# Substitutions in an antibody Fv against a Lentilactobacillus antitoxin

The target is a ribbon-helix-helix domain antitoxin protein from Lentilactobacillus: MLLQETKDYIKDVLLPDRMNGYNSANDIAVEVLDDIEFFGEGDELSRPTRLARNIAANRKEFTDYVVKAFQDVEADNGSD

The starting Fv, numbered sequentially along each chain, is: VH: QVQLQQPGAELVKPGASVKLSCKASGYPFEYYYMHWVKQRPGHGLEWIGEIRAKRNRKNYNEKIQKKATLTADKSSSTAFMQLSSLTSEDSAVYYCAREGILSGMDVWGAGTTVTVSS VL: DILLTQSPAILSVSPGERVSFSCRASQSVGSVLHWYQQRTNGSPRLLIKYVSESVSGIPSRFSGSGSGTDFTLSINSVESEDIANYYCQQKYYGKATFGSGTKLEIK

The two are predicted to dock like this:
Amino acid sequence: MLLQETKDYIKDVLLPDRMNGYNSANDIAVEVLDDIEFFGEGDELSRPTRLARNIAANRKEFTDYVVKAFQDVEADNGSD
Amino acid sequence: QVQLQQPGAELVKPGASVKLSCKASGYPFEYYYMHWVKQRPGHGLEWIGEIRAKRNRKNYNEKIQKKATLTADKSSSTAFMQLSSLTSEDSAVYYCAREGILSGMDVWGAGTTVTVSS
Amino acid sequence: DILLTQSPAILSVSPGERVSFSCRASQSVGSVLHWYQQRTNGSPRLLIKYVSESVSGIPSRFSGSGSGTDFTLSINSVESEDIANYYCQQKYYGKATFGSGTKLEIK
């Protein structure tokens, strides 16, 4: 199960960082999943390491959450 | 050791094109974004764009009207930026900088100084 | 376009003093805000990422805070090696921009 910290990361950091009018929700999710085993080797107490472990254990739920959060942002922006 | 190697200088004529290189080593090149940043003498930093070799993802500063074209070669772990139709306004230092997930632009090249003069 | 305005343009302080750098965004940038140091003739160097997160190899005297549109980089005890220009940078929904910069001088 995704931790709340991971859900917050997706909404507050990942989507703001990677939604650019060109990336699909799947593009963003795949980028993270491609890199999950590489970005945890920095500071062992770092947020990337904790998030990487939670995402790696919950790949399907992570992808579904990214898609849903992306759609919610698009729906809000489109109403304006 | 993660390194980004850039040539030190390029002297070019107005109207010409130049292709700047940024050779990466010490990390899995295709999984990271490579950013390009311009700095004119006495000025701040201006973001040009980014490229991720894996899946060929690109994003450009829209104010730079296709002045720059970004490419990457996975086999040589090298990112390229071509600048076209050079003018004196293009005289600057051009940095490459890598970015991974949650890393920010954590490794920078030393920069290439481009001088456009007749 | 999101403008990042850094103030003041020049900070002049004595060794050992605490200093704070201000970065203000023209609209909210969420948590995607980073700080860089650039010494004379050097490349930019990442100091703080995502507002307040530490970066490996950066002295602990550097810290960041803020949210929304107002962000601060702090050095709790300035050293002579900290003479440099300091830039904030955002990438909120697509386009990265750098702040105008603040130059730190040591008396």

All structures and binding outcomes here are computed predictions, not measurements.

1. The first design combines heavy-chain G100I and L102H with light-chain Y93E. In CDR-H3, G100 grazes target R18 and L102 rests on target Y9 and P48; in CDR-L3, Y93 covers target L15, P16, M19 and V73. The binder is predicted to be a far weaker hit than the running best, here the starting Fv. No reliable pose emerges, but placing polar groups against two nonpolar patches is a plausible cause.

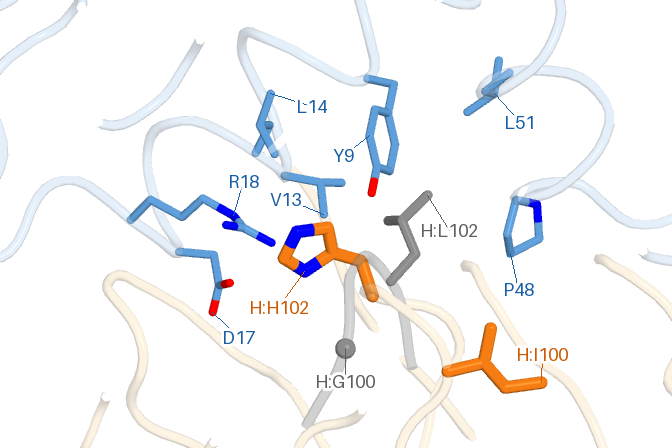
Heavy-chain L102H and G100I near target Y9, R18 and P48, with old side chains gray, new ones orange and target residues blue. Throughout, dashed lines are the polar contacts of just the one model drawn; the discussion ignores those that don't recur across predictions.

2. Heavy-chain E50W and R52H alter CDR-H2, where E50 brushes target R18 and N20, and R52 forms salt bridges with target D34 and D35. The modelled complex seems about as tightly bound. H52 has no lasting contact and W50 only skims target N20. The pose shifts, and heavy-chain Y32 meets target F39, perhaps offsetting the lost bridges.

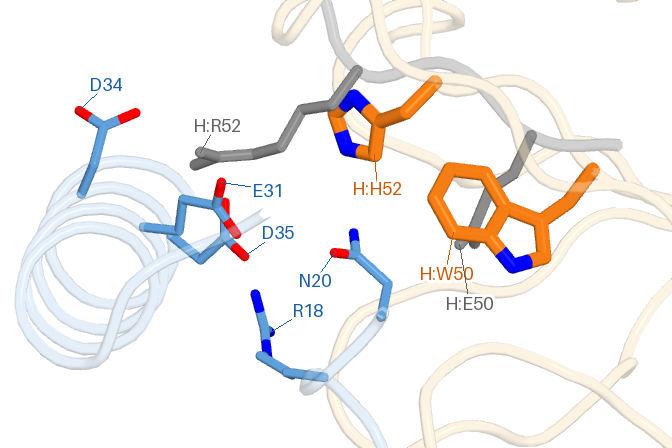
Heavy-chain R52H and E50W with target R18, N20, D34 and D35.

3. Heavy-chain R55Y replaces an arginine that lies against target V30 and pairs with target D34. The predicted consequence for complex formation is little difference. Y55 packs against target E31 and hydrogen-bonds to D34, suggesting that a neutral donor can stand in for the charge.

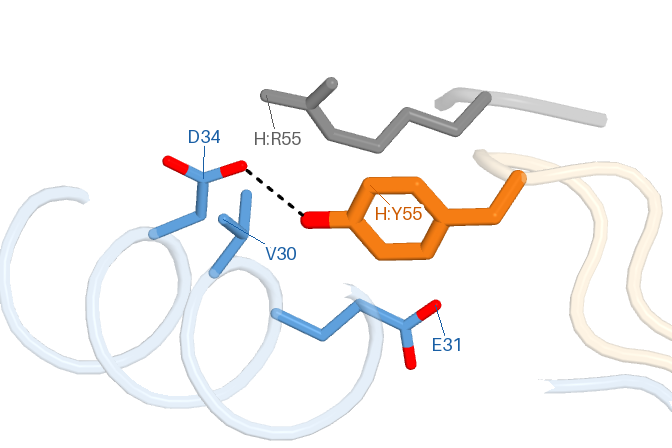
Heavy-chain R55Y with target V30, E31 and D34.

4. Light-chain G94L changes a CDR-L3 glycine whose backbone hydrogen-bonds to that of target M19. Predicted affinity stands below that of the running best. The binder cannot be placed with confidence; such a close backbone approach may leave little room for leucine.

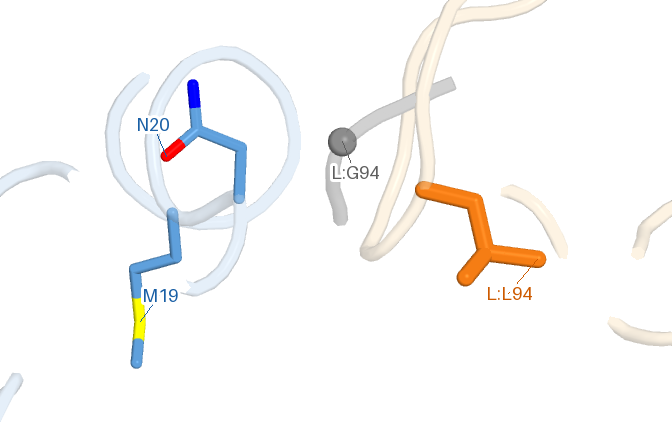
Light-chain G94L, overlaid on the earlier pose, with target M19 and N20.

5. Light-chain S54K and K91Q replace a serine with no lasting target contact and a lysine close to the like-charged target R18. The target is expected to find this binder a much looser partner. No dependable pose explains why. Any relief of repulsion is apparently outweighed, possibly because K91 also complements the neighbouring target D17.

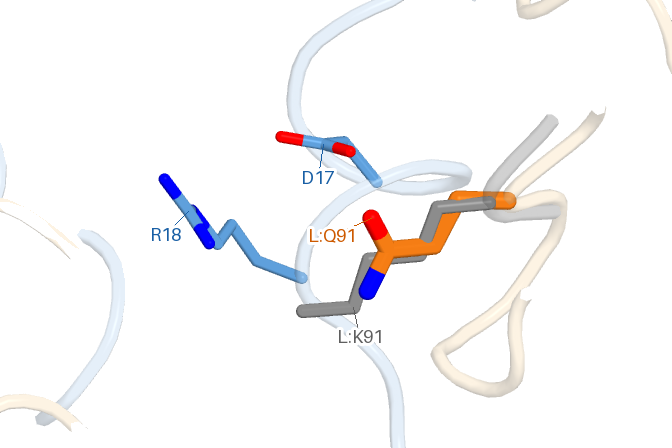
Light-chain K91Q with target D17 and R18.

6. Light-chain S31A changes a CDR-L1 serine that skims target D12 and V13, while light-chain Y93D removes the ring over target L15, P16, M19 and V73. This binder is a weaker predicted hit than the running best. Its placement is uncertain, though a short carboxylate would be a poor cover for that nonpolar patch.

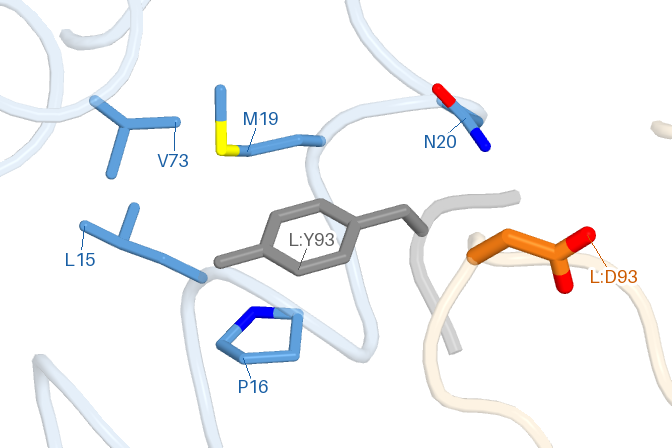
Light-chain Y93D with target L15, P16, M19 and V73.

7. Heavy-chain Y31R and G100D accompany light-chain Y92F. Y31, in CDR-H1, lies against target D34 and F38, G100 grazes target R18, and Y92 rests on target P16. The modelled complex seems more loosely bound. Both new charges could in principle find opposite charges nearby, but without a trustworthy pose the loss remains unexplained.

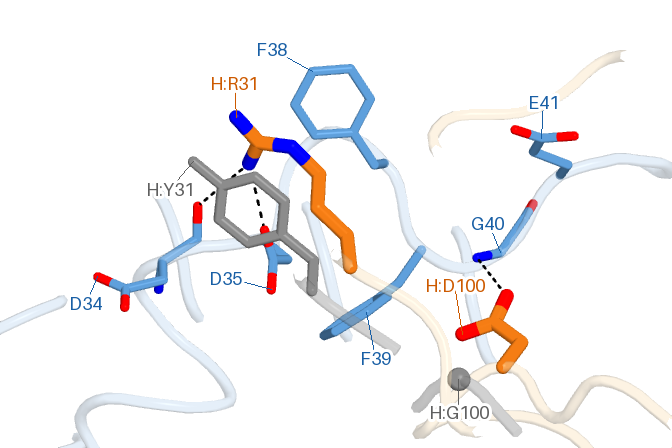
Heavy-chain Y31R and G100D with target D34, D35, F38 and F39.

8. Light-chain V32I enlarges a CDR-L1 residue resting on target P16 and D17. The computed consequence for complex formation is a gain, and this design becomes the running best. I32 packs against target V13 and P16, while light-chain K91 gains a hydrogen bond to the backbone of target D17. The extra carbon probably fills space along this helix more completely.

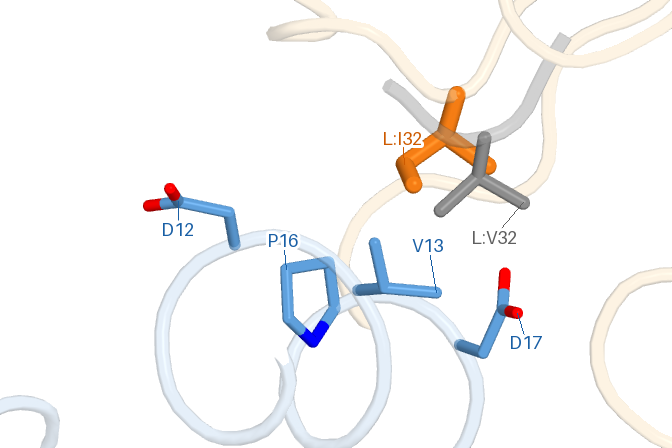
Light-chain V32I with target V13, P16 and D17.

9. Heavy-chain I101L and L102F reshape the tip of CDR-H3, where I101 now touches target Y9 and F39, and L102 touches target Y9, R47 and P48. Predicted affinity stands above that of the running best, and both substitutions are carried forward. L101 meets target V32 and D35, while F102 spans target Y9, V13, L14 and P48. A fuller hydrophobic fit is the likely reason, although their contributions cannot be separated.

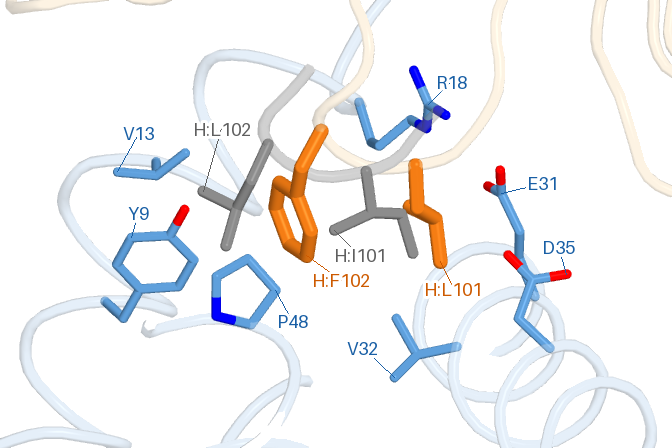
Heavy-chain L102F and I101L with target Y9, V13, V32, D35 and P48.

10. Light-chain G30R adds a long side chain at a CDR-L1 position with no persistent target contact. The target is predicted to find this binder a much looser partner. R30 forms a salt bridge with target D12, but heavy-chain E99 and G100 lose their bonds to target R18. The peripheral bridge may come at the expense of central contacts in this background.

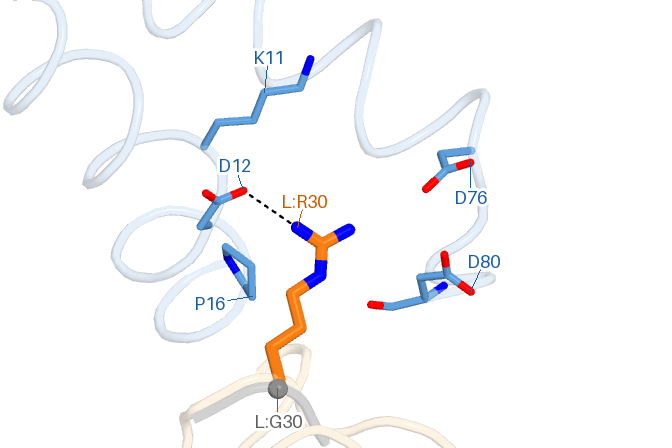
Light-chain G30R with target K11, D12, P16 and D76.

11. Heavy-chain Y31W enlarges a ring that now touches only target D34. The binder is predicted to be a weaker hit than the running best. W31 reaches target D34, F38 and F39, yet the bonds from heavy-chain E99 and G100 to target R18 disappear again. Broader local packing seems not to repay these losses here.

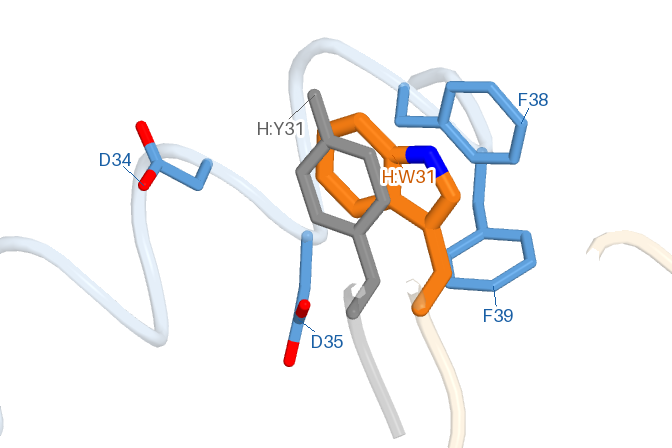
Heavy-chain Y31W with target D34, F38 and F39.

12. Heavy-chain Y31I and R55F are combined with light-chain G94P. The original residues contact target D34, V30 and the M19 backbone, respectively. The modelled complex seems far more loosely bound and has no well-defined pose. Proline lacks an amide hydrogen and constrains the loop, so it may disturb the backbone pairing, but its effect is not isolated.

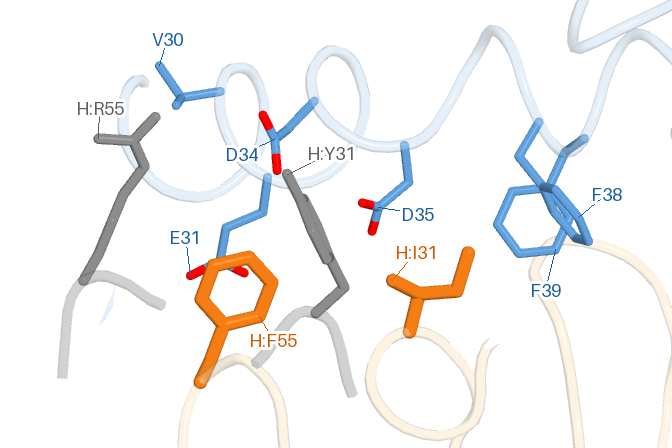
Heavy-chain Y31I and R55F with target V30, D34, F38 and F39.

13. Heavy-chain R55L joins light-chain Y92D and Y93S. R55 touches target V30, both tyrosines rest on target P16, and Y93 extends to target L15, M19 and V73. The predicted consequence for complex formation is a large loss. In a shifted pose, L55 loses contact and D92 only grazes target P16. S93 hydrogen-bonds to the target backbone at P16 and M19, which probably cannot replace the packing of two rings.

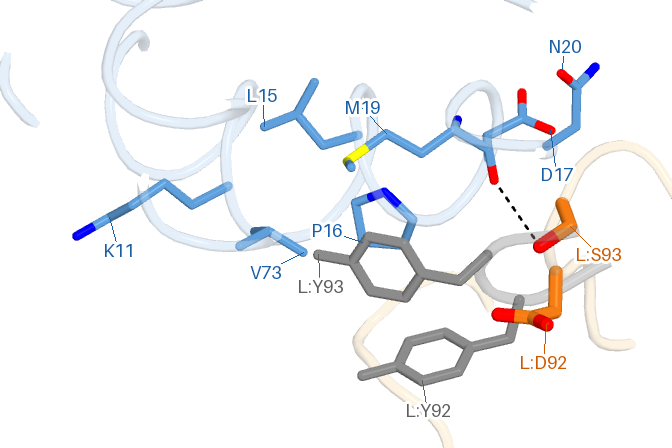
Light-chain Y93S and Y92D with target L15, P16, M19 and V73.

14. Light-chain Y93N alone replaces the ring over target L15, P16, M19 and V73. Predicted affinity stands far below that of the running best. No pose is reliable, but this single change suggests that a short polar side chain lacks the reach needed here.

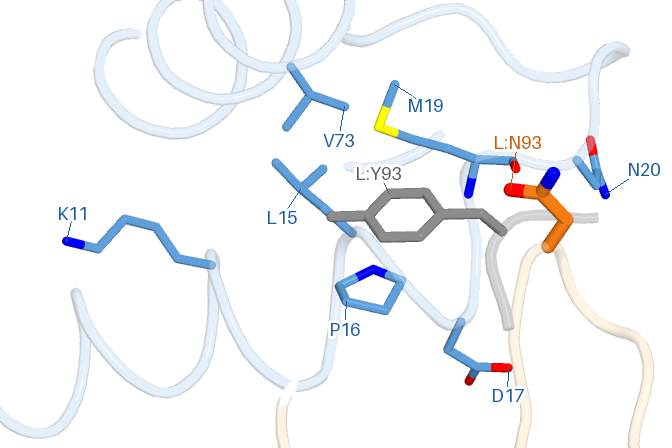
Light-chain Y93N with target L15, P16, M19 and V73.

15. Heavy-chain Y32L and R55Y accompany light-chain S31G. Y32 lies against target F39, R55 touches target V30, and S31 skims target D12 and V13. The target is expected to find this binder a much looser partner. L32 keeps its contact, Y55 hydrogen-bonds to target D34, and G31 bonds to the target D12 backbone, but heavy-chain Y33 loses target R18 and N23. Since R55Y was tolerated earlier, the other two substitutions are likelier causes.

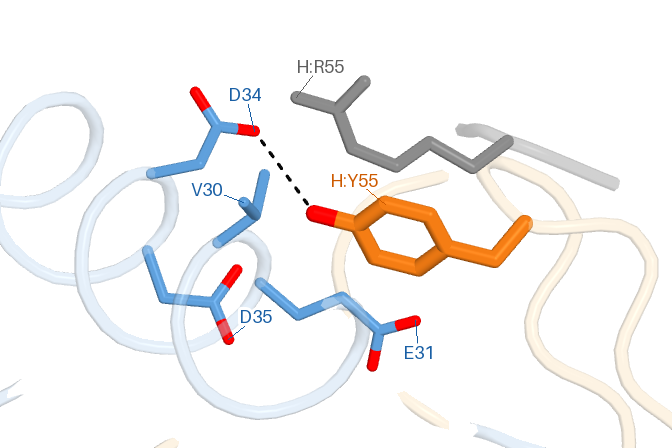
Heavy-chain R55Y with target V30, E31 and D34.

16. Heavy-chain Y31W and E99K are combined with light-chain Y93R. Y31 touches target D34, E99 pairs with target R18 but sits near the like-charged target D17, and Y93 covers the patch from target L15 to V73. The binder is a stronger predicted hit and becomes the running best, retaining all three. W31 contacts target D34, D35, F38 and F39, and K99 grazes target D17. R93 keeps the backbone bond to target P16 and adds a hydrogen bond to target N77. Because Y31W alone was unfavorable, the gain probably depends on its companions, perhaps through a better charge match to this acidic target.

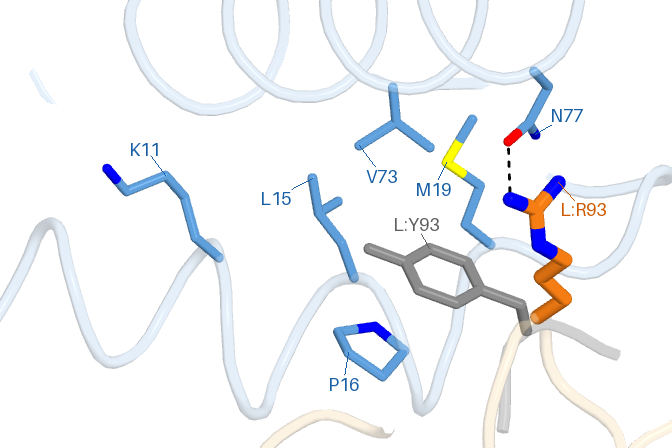
Light-chain Y93R with target P16, M19, V73 and N77.

17. Heavy-chain L101I and light-chain I32V restore starting residues, alongside light-chain R93K. L101 contacts target F39 and L45, I32 contacts target V13, P16 and D17, and R93 bonds to target P16 and N77. The modelled complex seems more loosely bound. I101 loses target L45 and V32 loses target P16, while K93 lies along target M19, V73 and N77 and bonds to the V73 backbone. Reduced packing may be responsible, consistent with the earlier gain from light-chain V32I.

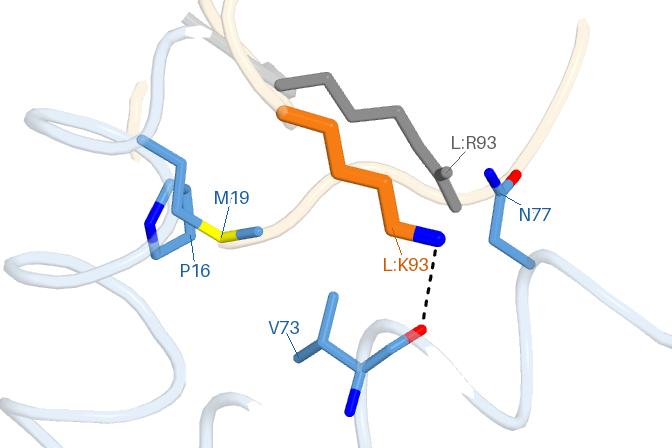
Light-chain R93K with target P16, M19, V73 and N77.

18. Heavy-chain R55Y is paired with light-chain G30R. R55 forms a salt bridge with target D34, and G30 brushes target D12. The predicted consequence for complex formation is little difference, and the running best stays. Y55 again hydrogen-bonds to target D34, while R30 now pairs with target D76. New salt bridges may balance the loss of heavy-chain Y33 bonds to target R18 and E31.

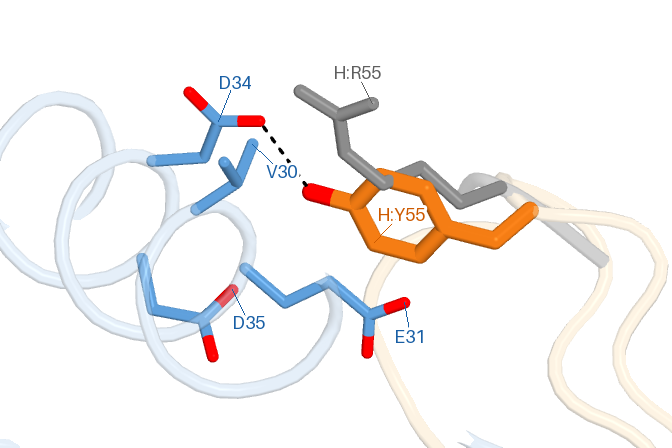
Heavy-chain R55Y with target V30, E31 and D34.

The best design overall is design 16, carrying heavy-chain Y31W, E99K, I101L and L102F and light-chain V32I and Y93R. It is predicted to bind far better than the starting Fv, with moderate confidence in its interface.

Its sequence is: VH: QVQLQQPGAELVKPGASVKLSCKASGYPFEWYYMHWVKQRPGHGLEWIGEIRAKRNRKNYNEKIQKKATLTADKSSSTAFMQLSSLTSEDSAVYYCARKGLFSGMDVWGAGTTVTVSS VL: DILLTQSPAILSVSPGERVSFSCRASQSVGSILHWYQQRTNGSPRLLIKYVSESVSGIPSRFSGSGSGTDFTLSINSVESEDIANYYCQQKYRGKATFGSGTKLEIK

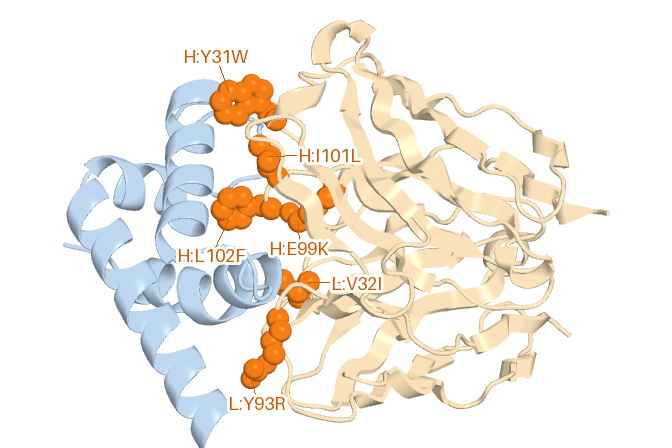
The final complex, with the target pale blue, the binder pale orange and side chains that differ from the start as orange spheres.

The predictions favor close hydrophobic packing in two places: heavy-chain L101 and F102 against target F39, L45, Y9 and P48, and light-chain I32 against target V13 and P16. Aromatic residues at heavy-chain 31 and 32 cover target F38 and F39, although tryptophan at 31 appears in an improved design only alongside other changes. Heavy-chain Y33 bonds to target R18 and E31.

Around this packing, the predictions favor basic or hydrogen-bonding side chains facing the target's acids: light-chain K91 at target D17, and heavy-chain R52, R55 and R57 at target D35, D34 and D27. Position 55 also accepts tyrosine, and R52 appears replaceable in a shifted pose. In light-chain CDR-L3, they favor a ring at 92, a long tyrosine or arginine at 93, and glycine at 94 to allow backbone pairing near target P16 and M19. They disfavor short or acidic residues at light-chain 93, bulk at light-chain 94, and designs that add side chains at heavy-chain 100. Nor do they reward a new peripheral salt bridge when contacts with target R18 are lost along with it.